User: What surface does this minibinder cover on its target, a Chlamydiota protein containing a type I restriction enzyme R protein N-terminal domain?

Target: MASSKSSELFDPVRKGGVKITPEERVRQRLISKMVKELGFPLAFLAVEKELKLLPHLRLIPSNKIPRRRIDIVAFAKGIHPDYPLFPLLLVECKAVALTPKVARQVVGYNDVVKAPFVAVANEDHILTGGYDAESGLFRFQEGLPTYTQLLSALESNKI

Starting binder: NREIRRLLDRIREGLEYVRRELRRPRTLDPREMRRAFRRIRRLMEEVKRLNRERGYSPRVAMILRYYRGLLDESFRAFLEILARRRR

Predicted structure:
């Protein structure tokens, strides 16, 4: 049953039509790339997820959690002993240039969420950051690795 | 690593104890709570040291970062309870 509305895109994560905006186009193109090209399981994606609804944050009082949403959360199985699914990657999508301010936004959400990877994306670029425990900062690089590459990076030992 | 896993389990158990006591604010014992917080902090420092010294694991760092966040929130909640009980 396809929507006949020319003002909407289909969102396979939320299973419905969504309003077309420049930012939504970026988000939907990225979801498609993540699932079709980068091996992210569709079932492990959440879109426009309220922070307080993330399962691993249920132990934190809701008044201590910002009333904000993350554009895309990708979960992974078995990476945290206490949770069958734990956030692997947080993504923010923008219709504009990717500036340090945009990167700070996703890093700020991740101060609460504690995912090992974050990314920011627009129509042209994707920057992915990994948490460096020594510096306490995220180190960003061009591109978004595959799901398997992110899992491997999480398990790798540095010499 | 088996030793790091054992320490992480001890941290989780300590956090569960602290969080259980925080649900009973009128009856928690502040001295026992402070002892528990100190023990958890010492365990976290040992995990951090072992992870640095024995071949760094980003997964261990991720787990520790999550537990440290829980510890920080729990400690703040504890201090709020103490402030309210002082009246």
């Amino acid at each position: 049953m396809a929507s006949s509305k020319s003002s909407e895109l289909f969102d396979p994560v939320r299973k419905g039509g969504v309003k077309i905006t420049p930012e939504e186009r970026v988000r939907q193109r990225l979801i498609s790339k993540m699932v079709k090209e980068l091996g992210f399981p569709l079932a492990f994606l959440a879109v426009e997820k309220e922070l307080k609804l993330l399962p691993h944050l249920r132990l934190i009082p809701s008044n201590k959690i910002p009333r904000r949403r993350i554009d895309i959360v990708a979960f992974a199985k078995g990476i945290h002993p206490d949770y069958p699914l734990f956030p692997l990657l947080l993504v923010e999508c923008k219709a504009v240039a990717l500036t340090p301010k945009v990167a700070r936004q996703v890093v700020g959400y991740n101060d609460v969420v504690k995912a090992p990877f974050v990314a920011v994306a627009n129509e042209d670029h994707i920057l992915t950051g990994g948490y460096d425990a020594e510096s306490g900062l995220f180190r960003f690089q061009e591109g978004l690795p595959t799901y398997t590459q992110l899992l491997s990076a999480l398990e790798s030992n540095k010499i | 690593n088996r030793e790091i896993r054992r320490l992480l389990d001890r941290i989780r158990e300590g956090l569960e104890y602290v969080r259980r006591e925080l649900r009973r604010p009128r009856t928690l014992d502040p001295r026992e709570m402070r002892r528990a917080f100190r023990r958890i902090r010492r365990l976290m420092e040992e995990v951090k040291r072992l992870n640095r010294e024995r071949g760094y694991s980003p997964r261990v760092a991720m787990i520790l970062r999550y537990y440290r966040g829980l510890l920080d929130e729990s400690f703040r909640a504890f201090l709020e309870i103490l402030a309210r009980r002082r009246r």

Expert: Mostly loops, with neighbouring bits of strand and helix, which the binder meets through its first and third helices. All structures and binding changes here are computed, not measured.

User: Could mutating Tyr56 to Ser and Arg65 to Met weaken the interaction?

Expert: Yes, it likely weakens it greatly. Tyr56, in a binder loop, rests on target Ala133, while Arg65 in helix 3 bonds with target Asn110 and Asp111. Methionine cannot replace those polar links, though either mutation could be responsible. No reliable pose emerges.

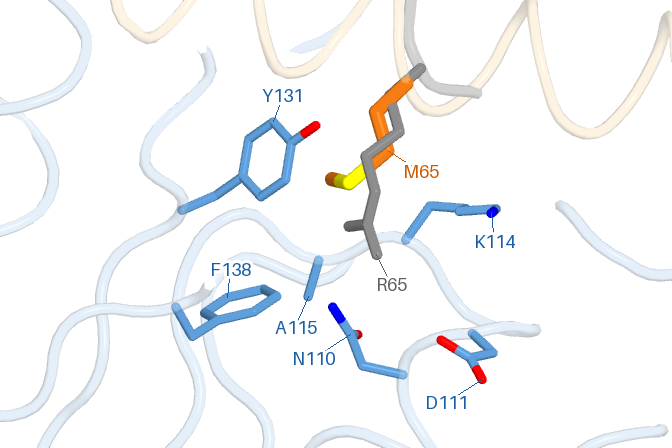
Arg65 to Met near target Asn110, Asp111 and Lys114, with old side chains gray, new ones orange and target residues blue. In every panel, a dashed line is a polar contact in that particular model; the text goes by what most predictions agree on, which may be fewer bonds.

User: Which direction does affinity move with Tyr56 to Trp and Met62 to Tyr?

Expert: Sharply downward, by prediction, with no dependable docking. Met62 in helix 3 nestles among target Ile79, His80, Phe86, Pro116 and Leu154. A rigid ring may not fit there, although the bulkier Trp56 could also interfere.

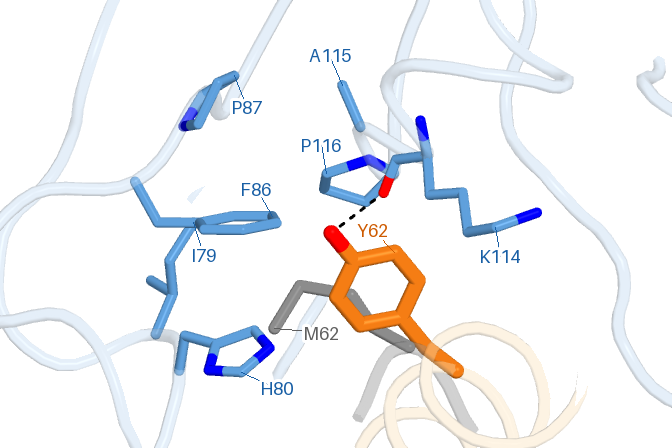
Met62 to Tyr among target Ile79, Phe86 and Pro116.

User: Evaluate Arg65 to Tyr, Tyr66 to Val, Glu73 to Tyr and Glu80 to Phe against the incumbent.

Expert: This mutant probably underperforms it badly. All are in helix 3. Tyr65 reaches target Phe138 and Tyr73 gains packing around target Ile60, but the salt bridges to target Asp111 and Lys64 vanish. Val66 also gives up tyrosine's hydrogen bonds to target His56 and Tyr83. Extra packing apparently cannot compensate.

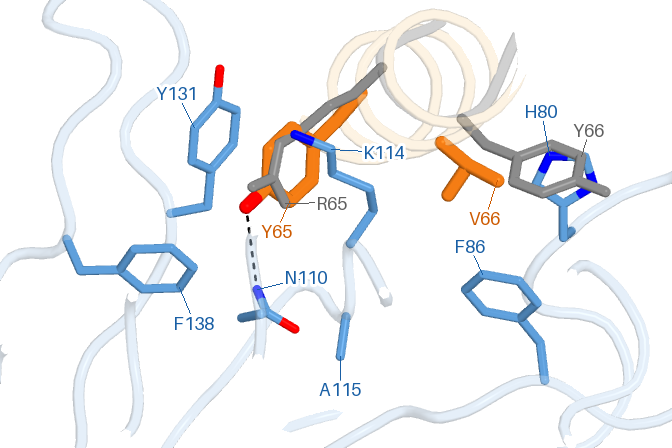
Arg65 to Tyr and Tyr66 to Val near target His80, Phe86 and Tyr131.

User: Describe the change in predicted affinity from Arg19 to Tyr and Ala77 to Ser.

Expert: Predicted affinity rises. In helix 1, Arg19 touches target Leu59 and bonds to its backbone; Tyr19 trades that bond for packing on both Leu59 and Ile60. Ser77 only grazes target Lys64. A ring plausibly suits this greasy patch, though neither mutation is tested alone. Both carry forward in the new incumbent.

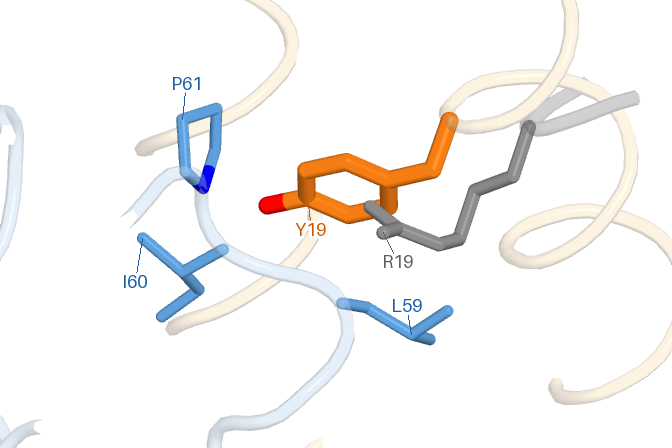
Arg19 to Tyr beside target Leu59, Ile60 and Pro61.

User: Predict how Arg12 to Asp and Leu70 to Met shift affinity.

Expert: Downward; it likely drops steeply, and the binder's placement becomes uncertain. Arg12 in helix 1 forms a salt bridge with target Asp82, which aspartate would repel. Met70 may also disturb leucine's fit against target Ile60.

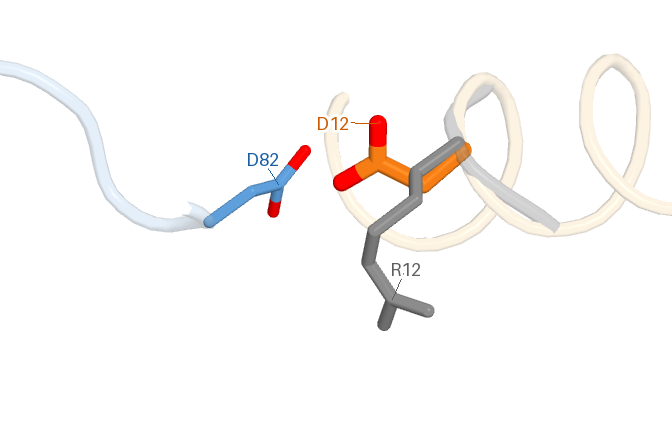
Arg12 to Asp near target Asp82, overlaid on the earlier design's pose.

User: Would Arg12 to Leu and Glu80 to Asp strengthen the grip?

Expert: No, the predicted grip is far weaker. Leu12 still touches target Asp82 but has no charge to pair with it, and the shorter Asp80 loses the salt bridge to target Lys64. Both charge and reach may matter.

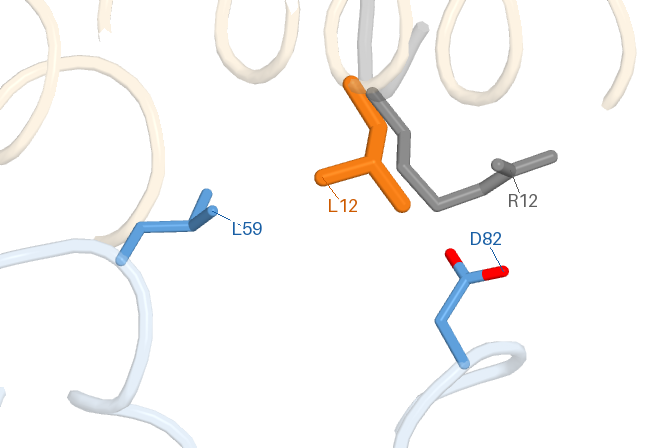
Arg12 to Leu near target Leu59 and Asp82.

User: Could Met62 to Glu and Glu80 to Gly weaken the interaction?

Expert: Yes, probably severely, and no convincing complex forms. Glu62 would put a charge into methionine's hydrophobic pocket, while Gly80 removes the partner of target Lys64 and may loosen the helix.

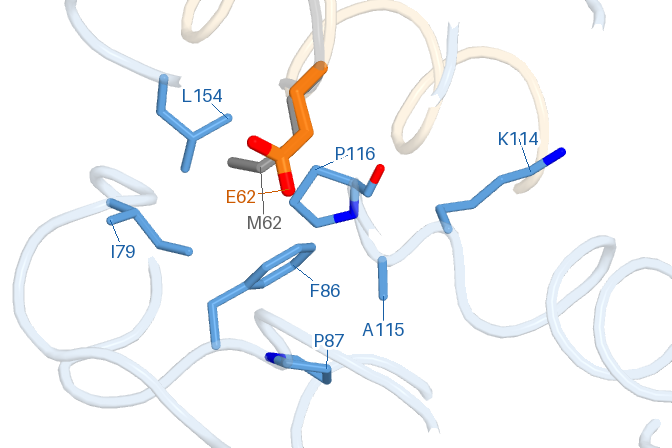
Met62 to Glu among target Ile79, Phe86 and Leu154, overlaid on the earlier design's pose.

User: Which way does affinity move with Tyr19 to Arg, Ile63 to Gln, Tyr66 to Phe and Gly69 to Ala?

Expert: Far downward in the prediction, without a trustworthy pose. The mutant surrenders the ring at 19 and the hydroxyl at 66, and puts a polar group where Ile63 packs against target His80 and Pro81. Their shares cannot be separated, nor can that of Ala69.

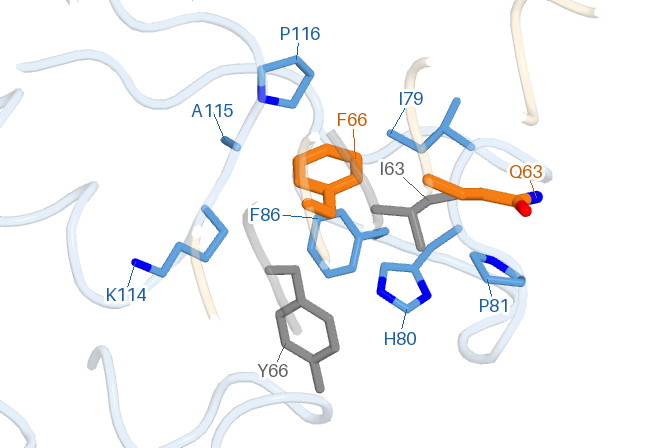
Tyr66 to Phe and Ile63 to Gln near target His80, Pro81 and Phe86.

User: How does a mutant with Leu50 to Ala and Glu73 to Tyr compare with the incumbent?

Expert: It probably underperforms. Position 50, in helix 2, makes no lasting target contact either way, and Tyr73 lies against target Ile60 as glutamate does. The contacts don't explain the drop; a smaller side chain at 50 might destabilize the binder itself.

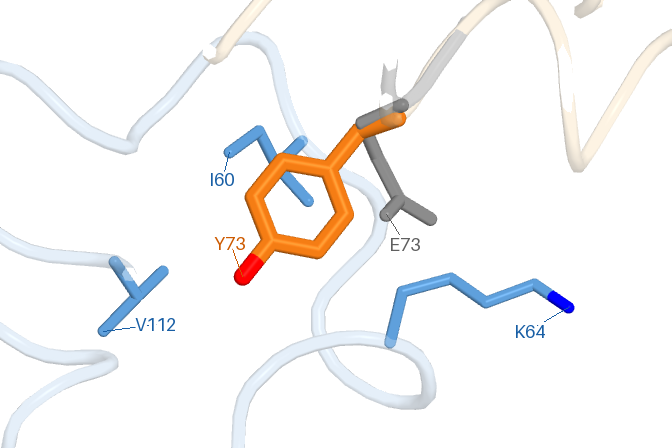
Glu73 to Tyr near target Ile60, Lys64 and Val112.

User: What happens to predicted affinity with Ile63 to Glu and Gly69 to Ile?

Expert: It falls steeply, and the binding position is unresolved. Glu63 brings charge to the packing against target His80 and Pro81. Gly69 just brushes target Lys114, so a branched side chain there may crowd the interface.

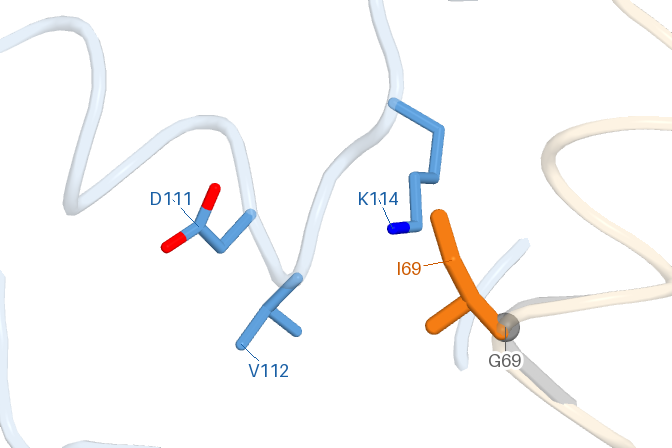
Gly69 to Ile near target Asp111, Val112 and Lys114, overlaid on the earlier design's pose.

User: Predict the shift from Ser57 to Val, Ile63 to Val, Tyr66 to Phe and Glu73 to Ala.

Expert: Downward; affinity likely drops a long way. Val57 only skims the target, Val63 keeps isoleucine's partners, and Ala73 lets go of target Ile60. Phe66 retains much of its packing but cannot hydrogen-bond to target Tyr83 or the His56 backbone, making the missing hydroxyl a suspect.

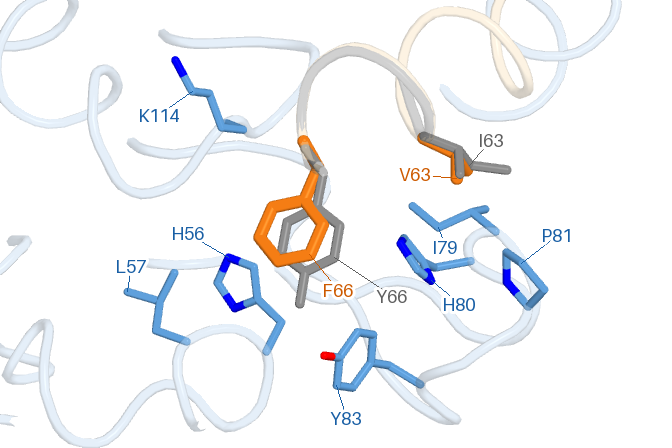
Tyr66 to Phe and Ile63 to Val near target His56, His80 and Tyr83.

User: Would Tyr56 to Trp, Pro58 to Trp, Arg65 to Phe and Leu70 to Ile tighten binding?

Expert: No, predicted binding is much weaker, with no settled pose. Pro58 starts helix 3 against target Leu154 and Ser156, where tryptophan may be too large. Arg65 and Leu70 also pack on the target, so the cause is unclear.

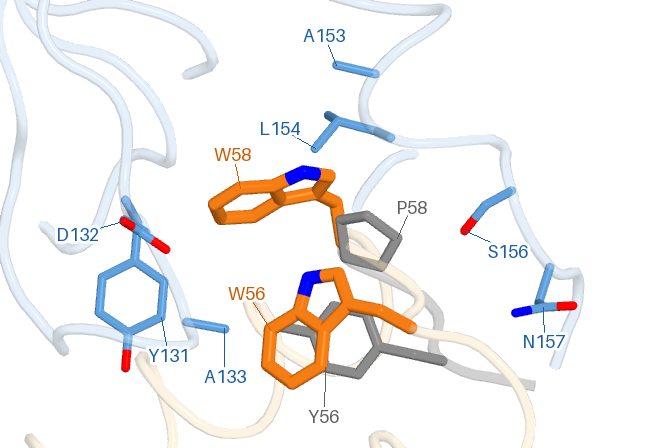
Pro58 to Trp and Tyr56 to Trp near target Ala133, Leu154 and Ser156.

User: Could Met62 to Leu and Tyr66 to Thr weaken the interaction?

Expert: Yes, likely by a wide margin. Leu62 stays in the pocket but no longer reaches target Leu154. Thr66 gains a hydrogen bond to target His80 yet loses His56 and Tyr83. Both replacements seem too short.

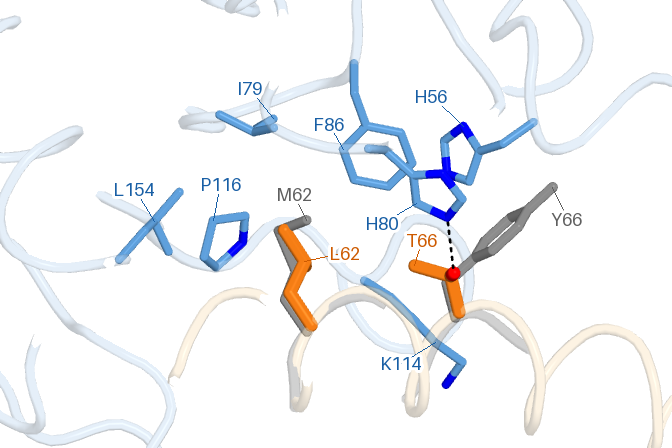
Tyr66 to Thr and Met62 to Leu near target His80, Phe86 and Leu154.

User: Where does affinity go with Glu16 to Pro, Tyr19 to Thr, Arg59 to Glu and Tyr67 to Ile?

Expert: Steeply downward, as modelled, and the docking is unreliable. Arg59 bonds to the backbone of target Ile79 and pairs with Glu155, which glutamate would repel. Ile67 cannot keep tyrosine's hydrogen bond to target Asp82, Thr19 offers less packing surface, and Pro16 may kink helix 1.

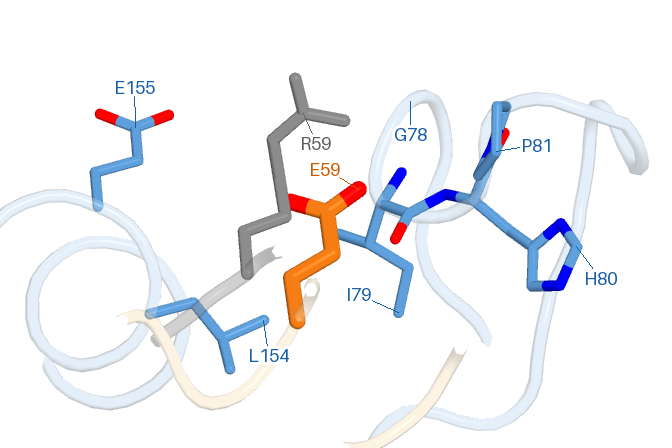
Arg59 to Glu near target Gly78, Ile79 and Glu155.

User: Evaluate Ser57 to Trp and Tyr66 to Arg against the incumbent.

Expert: The mutant probably falls far short, with no credible arrangement. Arg66 would replace a ring with a positive charge among target His56, His80, Tyr83 and Phe86. Trp57 adds bulk where serine hardly meets target Leu154.

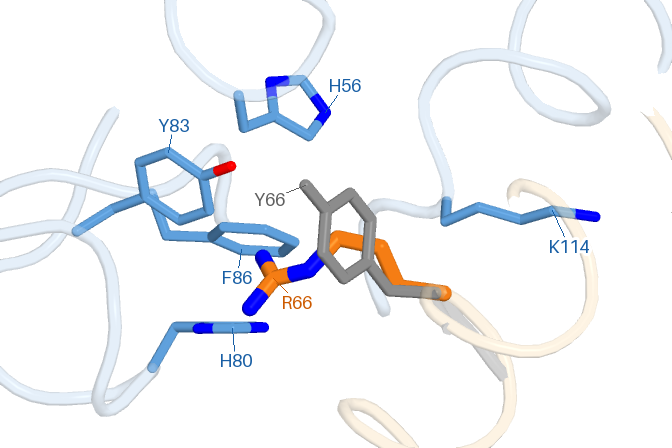
Tyr66 to Arg among target His56, Tyr83 and Phe86, overlaid on the earlier design's pose.

User: Describe the effect of Tyr56 to Pro, Tyr66 to Phe, Glu73 to Ala and Glu80 to Ser.

Expert: Predicted affinity falls heavily. Phe66 again packs without hydrogen bonds, Ala73 loses target Ile60, and Ser80 drops the salt bridge to target Lys64. Position 56 remains peripheral. The lost polar links are a plausible cause.

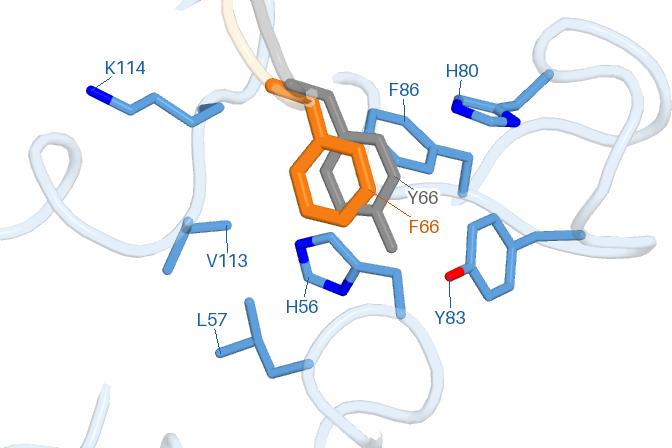
Tyr66 to Phe near target His56, Tyr83 and Phe86.

User: Predict the shift from Glu73 to Ala, Ser74 to Asn, Arg76 to Ser and Leu79 to Gln.

Expert: Upward; affinity likely rises, and this mutant becomes the incumbent. Ala73 packs on target Lys64 in place of Ile60. Positions 74 and 76, previously without steady contacts, now engage: Asn74 bonds to the backbone of target Leu59 and touches Pro61, while Ser76 bonds to Lys64. Gln79 stays clear. Binder Glu16 also gains a salt bridge to target Arg58. The new polar links may explain the gain, but no mutation is isolated.

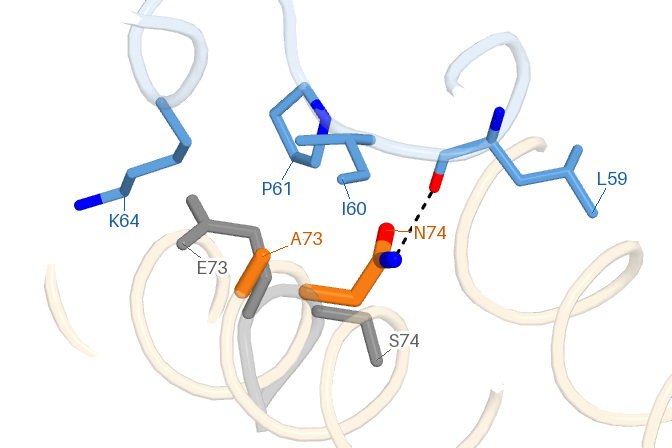
Glu73 to Ala and Ser74 to Asn near target Leu59, Pro61 and Lys64.

User: Which design is best overall?

Expert: That mutant, which combines Tyr19 and Ser77 with Ala73, Asn74, Ser76 and Gln79. Its interface is confidently predicted, and it is expected to bind better than the start.

Final binder: NREIRRLLDRIREGLEYVYRELRRPRTLDPREMRRAFRRIRRLMEEVKRLNRERGYSPRVAMILRYYRGLLDANFSSFQEILARRRR

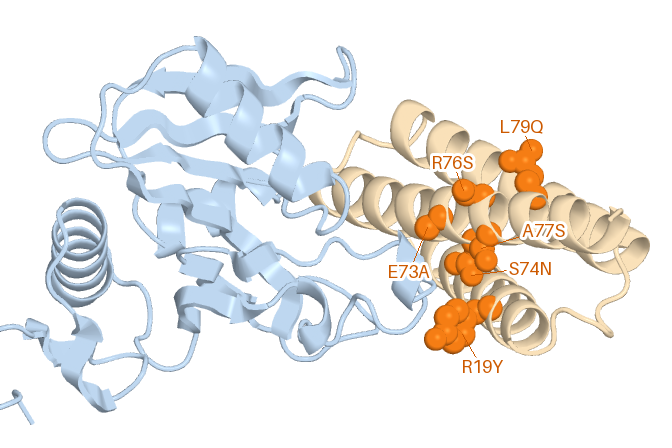
The final complex, target pale blue and binder pale orange, with side chains that differ from the start as orange spheres.

User: What does this target want from a binder?

Expert: Every mutant combines changes, so individual roles are inferred. At the centre, the predictions favor a long, flexible hydrophobic Met62 among target Ile79, Phe86, Pro116 and Leu154, and Tyr66 with both its ring and its hydroxyl for target His56 and Tyr83. Nonpolar Pro58, Ile63 and Leu70 pack around them.

They also favor Arg12 and Tyr67 facing target Asp82, Arg59 against the target backbone at Gly78 and Ile79, Arg65 along target Tyr131, and Glu80 reaching target Lys64. The gains come around the target stretch from Arg58 to Lys64, with an aromatic at binder position 19 and small or polar side chains from 73 to 77.

The predictions argue against charge at 62 or 63, bulk at 58 or 69, replacing Tyr66, and giving up the salt bridges at 12 and 80.